Designing a minibinder against a DUF7674 family protein

The target is a DUF7674 family protein from Burkholderiales genera incertae sedis.

Target sequence: MTQAVQDIQFRATRAGAASVRGAALPLPSDFALFSEAPAPVLHQPQEVMALLAQACPSFAPEWLEHQRAHGHTLLYIAASAFAHHLLSLCKAGDASCFEAVAACLERAFRDGSQAVREFATIGVLEGVQNVWSSDGADADHFRRHLGSEGQRWWQSLTDFWSGKVPYVGYAA

Starting binder sequence: MATIDLQGKRILKELAEELDAEIEVTFHYDPEDDEVEVTLTRLDDGKETKGKLKANPNGRVSVNDLIKLFNVLA

Everything we say here about structures and binding comes from computed predictions, not from measurements.

We begin with R10W and E24A in the binder, and the predicted verdict is reduced binding. R10, in the first helix, forms salt bridges with the target's D30 and E118 while resting against Y76 and I122. Tryptophan keeps the nonpolar contacts but cannot pair with the acids. Strand position 24 only grazes the target either way, so the lost charge is the likelier cause, although the binder's K9 takes over the bridge to D30. The starting design remains the current lead.

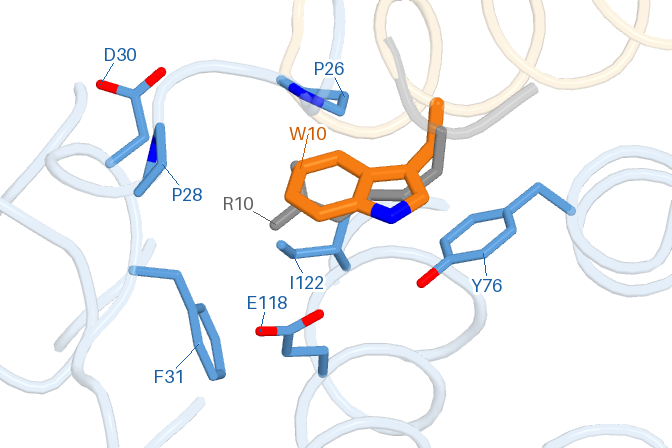
R10W near the target's D30, Y76, E118 and I122, with the old side chain in gray, the new one in orange and target residues in blue. Here and below, any dashes link polar atoms that lie close in one sampled model; the discussion ignores those that don't recur across predictions.

If A16L and E24D are introduced, the computed verdict is essentially no change. Leucine reaches from the first helix to the target's F10 and A12, which alanine does not, and aspartate forms a salt bridge with the target's R11. The binder shifts, the new contacts bring no net benefit, and neither substitution is kept.

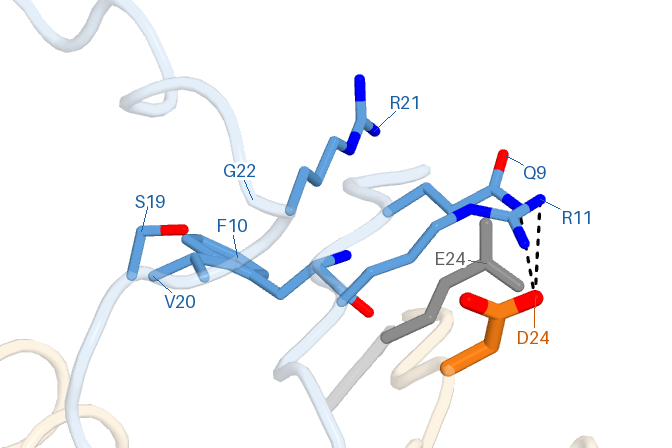
E24D near the target's Q9, F10, R11 and R21.

Predicted affinity following E18H is maintained, relative to the current lead. This first-helix glutamate only brushes the target's T73 and L74, whereas the histidine ring lies against L74. Elsewhere, the binder's N64 loses its hydrogen bond to the target's H84. The two effects may cancel, or both may be minor. We keep E18.

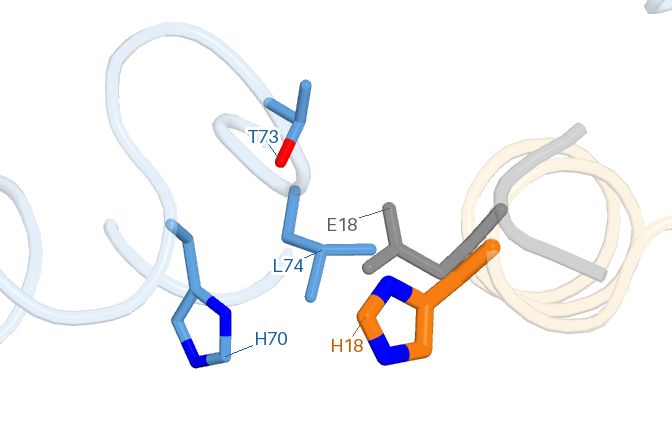
E18H beside the target's H70, T73 and L74.

Modelled binding after L6K is greatly reduced. L6, in the first helix, nestles among the target's I122, F160 and W161, touches D30, and makes a backbone hydrogen bond to E126. Lysine gains a salt bridge to D30 and a contact with V168, but loses W161 and E126. A charge is probably costly in this largely hydrophobic patch, even with a partner nearby, so leucine stays.

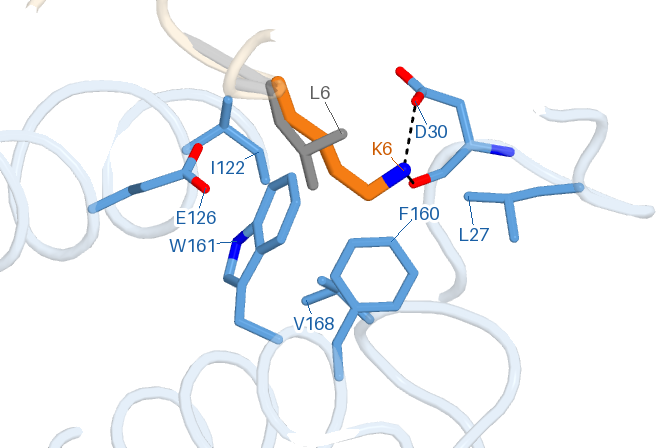
L6K among the target's D30, I122, E126, F160 and W161.

I67V is likely a wash for predicted binding. Isoleucine, in the second helix, just reaches the target's I77, and valine, one carbon shorter, falls short. So marginal a contact seems dispensable, and the current lead stands.

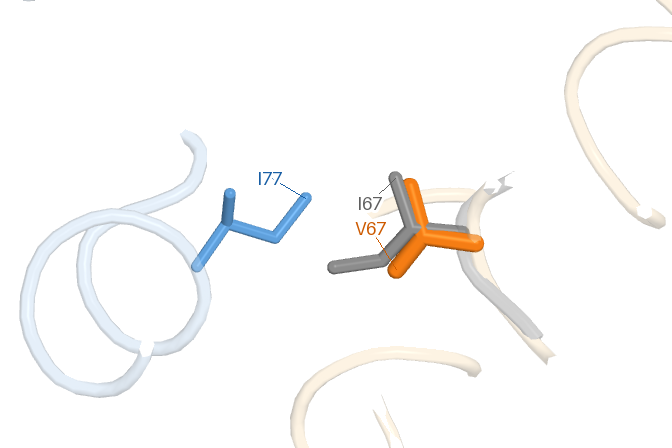
I67V near the target's I77.

With T3H and A21M, the binder's modelled grip on the target tightens. Both sit in loops. Position 3 skims the target's W161 before and after, and methionine adds only a glancing touch on the target's R21 and G22. These contacts hardly explain the gain. However, the binder repositions, and its N56 and N58 form hydrogen bonds to the target's S134 and N130, respectively. We cannot credit either substitution alone, and both go into the new lead.

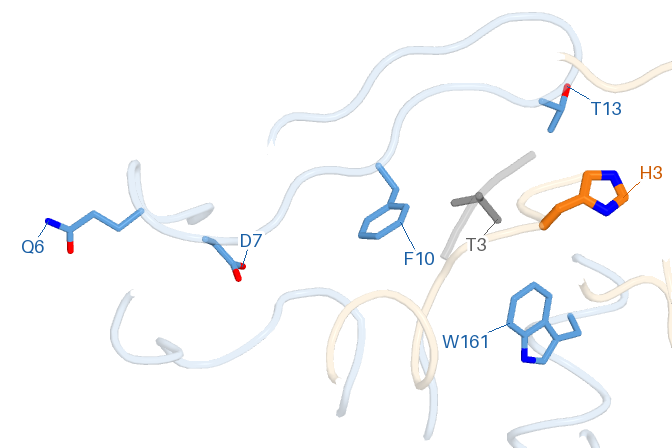
T3H with the target's Q6, D7, F10 and W161.

The computed verdict on I23V with R60Y is reduced binding. Strand position 23 has no lasting target contact in either form. In the current lead, loop residue R60 forms a salt bridge with the target's E126, hydrogen bonds to Q129 and N130, and leans on W161. Tyrosine trades those polar links for a hydrogen bond to W161, and the binder's N58 lets go of N130. A rigid ring may fit poorly here, though the valine could also matter. Both are dropped.

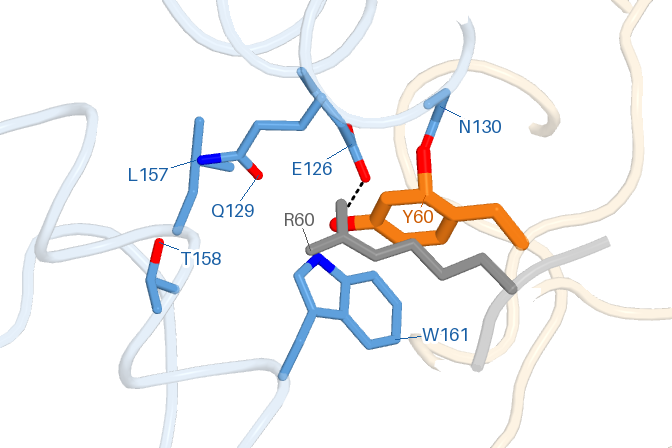
R60Y near the target's E126, Q129, N130 and W161.

If we introduce E24V and S62Q, binding is expected to stay about level. Valine gives the strand a contact with the target's Q9. Glutamine, longer than the loop serine that grazes the target's S134, lies against that residue and hydrogen bonds to N130. But the binder moves and loses the hydrogen bonds from its N56 and N58, apparently exchanging one polar network for another. The current lead is unchanged.

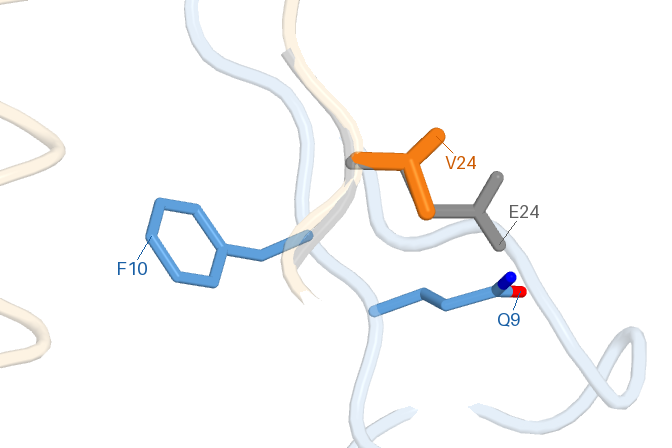
E24V near the target's Q9 and F10, with the old binder laid onto the new pose.

Following I23H, predicted affinity decreases. Isoleucine has no persistent target contact, and histidine only skims the target's G22. Yet the binder settles differently, and its E18, N56 and N58 lose hydrogen bonds to the target. Perhaps isoleucine supports the binder's own fold, a job that a polar ring would do less well. We retain it.

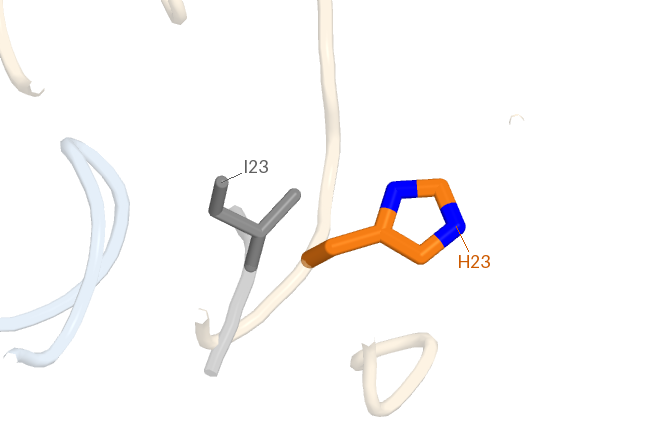
I23H, with the old binder laid onto the new pose and no target residue close enough to draw.

Binding after R60Q is predicted to be greatly improved. Glutamine gives up arginine's salt bridge to the target's E126 and its links to Q129, but hydrogen bonds to E126 and still rests on N130 and W161. As the binder adjusts, its P57 meets the target's S133 and its V61 backbone bonds to N130, while its N58 loses a hydrogen bond. A shorter, neutral polar side chain plausibly lets the whole loop seat better. This variant becomes the current lead.

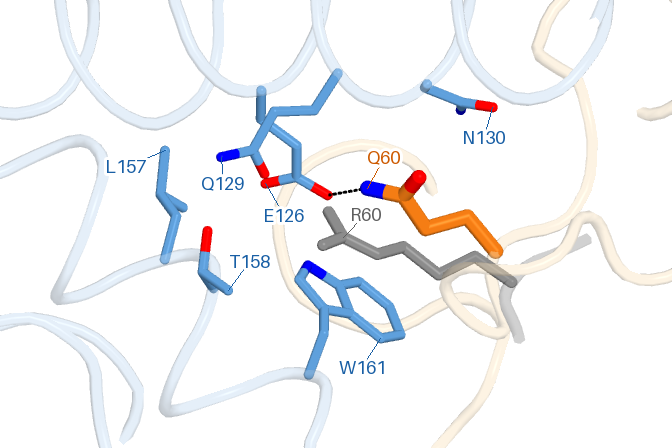
R60Q near the target's E126, Q129, N130 and W161.

L12W with P31R is likely a large setback, according to the prediction. In the first helix, L12 touches the target's F10, and tryptophan adds A12. Loop position 31 makes no regular contact as either residue. The binder is displaced, however, with its L6 leaving the target's W161 and its D5 moving from one target acid, D30, toward another, E126. The bulky ring may crowd the helix, or losing proline may loosen the loop. Neither is carried forward.

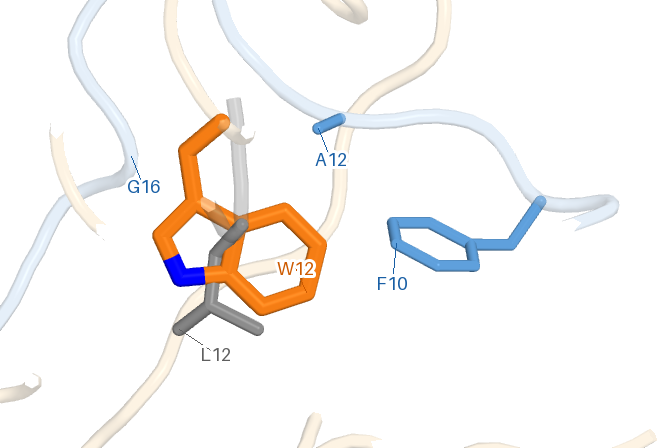
L12W near the target's F10 and A12, with the old binder laid onto the new pose.

The modelled grip of the variant with Q7E and E22Q loosens sharply. No reliable bound arrangement emerges, so we can read only the old contacts. Loop residue E22 has no stable partner on the target, while Q7, in the first helix, lies against the target's E126 and bonds to it through the backbone. Glutamate there would put two negative charges side by side, which makes Q7E the stronger suspect, though it is not tested alone. We discard both.

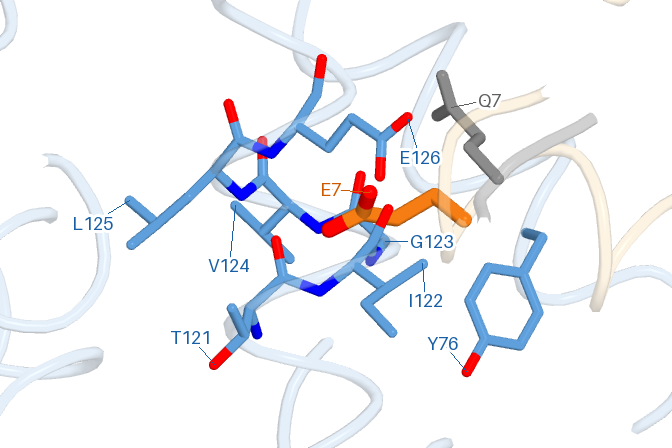
Q7E near the target's I122, G123 and E126, with the variant laid onto the earlier design's pose.

The predicted verdict on F27Y with Q60I is much weaker binding. On the strand, tyrosine adds only a faint contact with the target's F10. Isoleucine still touches the target's N130 and W161 but cannot hydrogen bond to E126. A branched, nonpolar side chain may suit this polar spot badly, or the new hydroxyl at 27 may disturb the fold. The current lead stays.

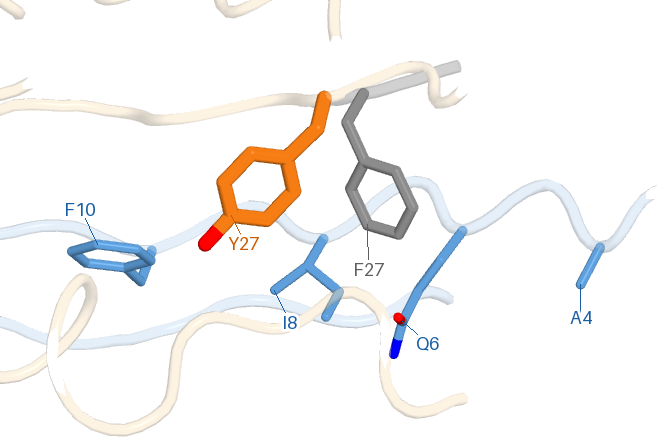
F27Y near the target's Q6, I8 and F10.

If L19Q and Q60R are introduced, the computed verdict is impaired binding. Position 19, in the first helix, stays clear of the target. Arginine restores the salt bridge to the target's E126 and the hydrogen bond to Q129, while the binder's E18 loses its bond to the target's T73. This agrees with the earlier preference for glutamine at 60, although L19Q may contribute. Neither is kept.

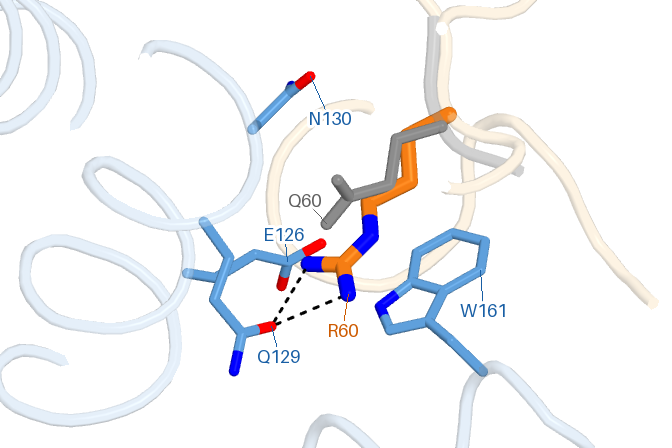
Q60R beside the target's E126, Q129, N130 and W161.

Expected affinity following N58L holds about steady. This loop asparagine sits at the fringe of the target's Q129, S133 and W161, and leucine makes fuller contact with the first two. Meanwhile, the binder's V25 leaves the target's F10 and its Q60 loses the hydrogen bond to E126, suggesting that this bond is not glutamine's whole advantage. We stay with N58.

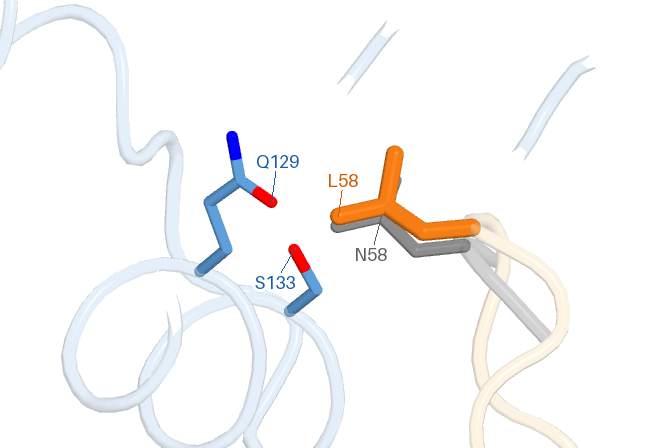
N58L beside the target's Q129 and S133.

Modelled binding after N64D is improved. In the current lead, this second-helix asparagine only grazes the target's H84, whereas aspartate hydrogen bonds to it. A carboxylate is a good acceptor for histidine, especially if the ring is partly protonated, which may explain the gain. The binder also shifts, bringing its D5 into a hydrogen bond with the target's N130, albeit close to the like charge of E126. We keep the substitution.

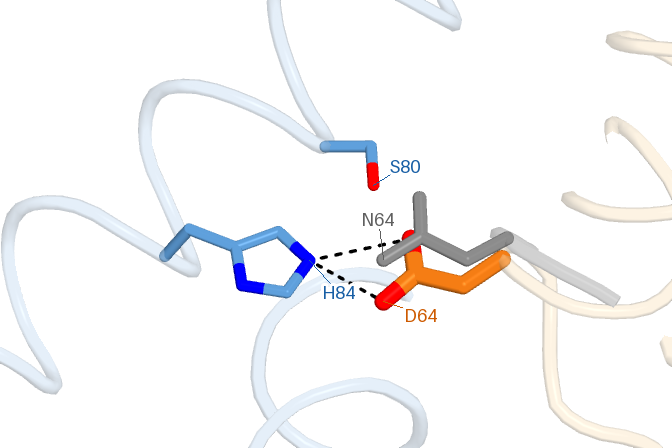
N64D near the target's S80 and H84.

That variant is the best design overall. It carries T3H, A21M, R60Q and N64D, and is predicted to bind far better than the starting design, with a confidently modelled interface.

Final binder sequence: MAHIDLQGKRILKELAEELDMEIEVTFHYDPEDDEVEVTLTRLDDGKETKGKLKANPNGQVSVDDLIKLFNVLA

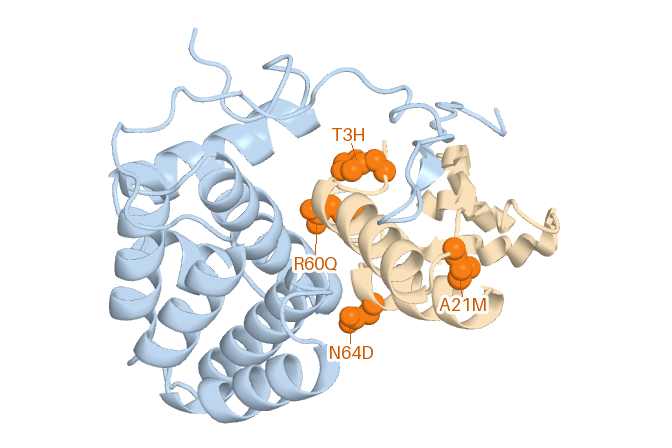
The whole final complex, with the target in pale blue, the binder in pale orange and the side chains that differ from the start as orange spheres.

So what does this target want? In the binder's first helix, the predictions favor hydrophobic leucine at 6 against the target's I122, F160 and W161, neutral glutamine at 7 beside E126, and arginine at 10 to pair with D30 and E118. The binder's I11, E14 and L15, never varied here, cover the target's stretch from L74 to I77, and its strand makes backbone hydrogen bonds with the target's F10 and A12.

Farther along the binder, the predictions favor glutamine at 60, in a loop seated along the target's N130, S133 and S134, and aspartate at 64 facing H84. Positions 18, 58 and 67 tolerate the substitutions tried. The models argue against lysine at 6, arginine at 60 and histidine at 23. Less directly, since these come paired with other substitutions, they also discourage an acid at 7, losing the charge at 10, tryptophan at 12, and tyrosine or isoleucine at 60. An extra salt bridge is no guarantee of better predicted binding, because how the whole binder seats seems to matter more.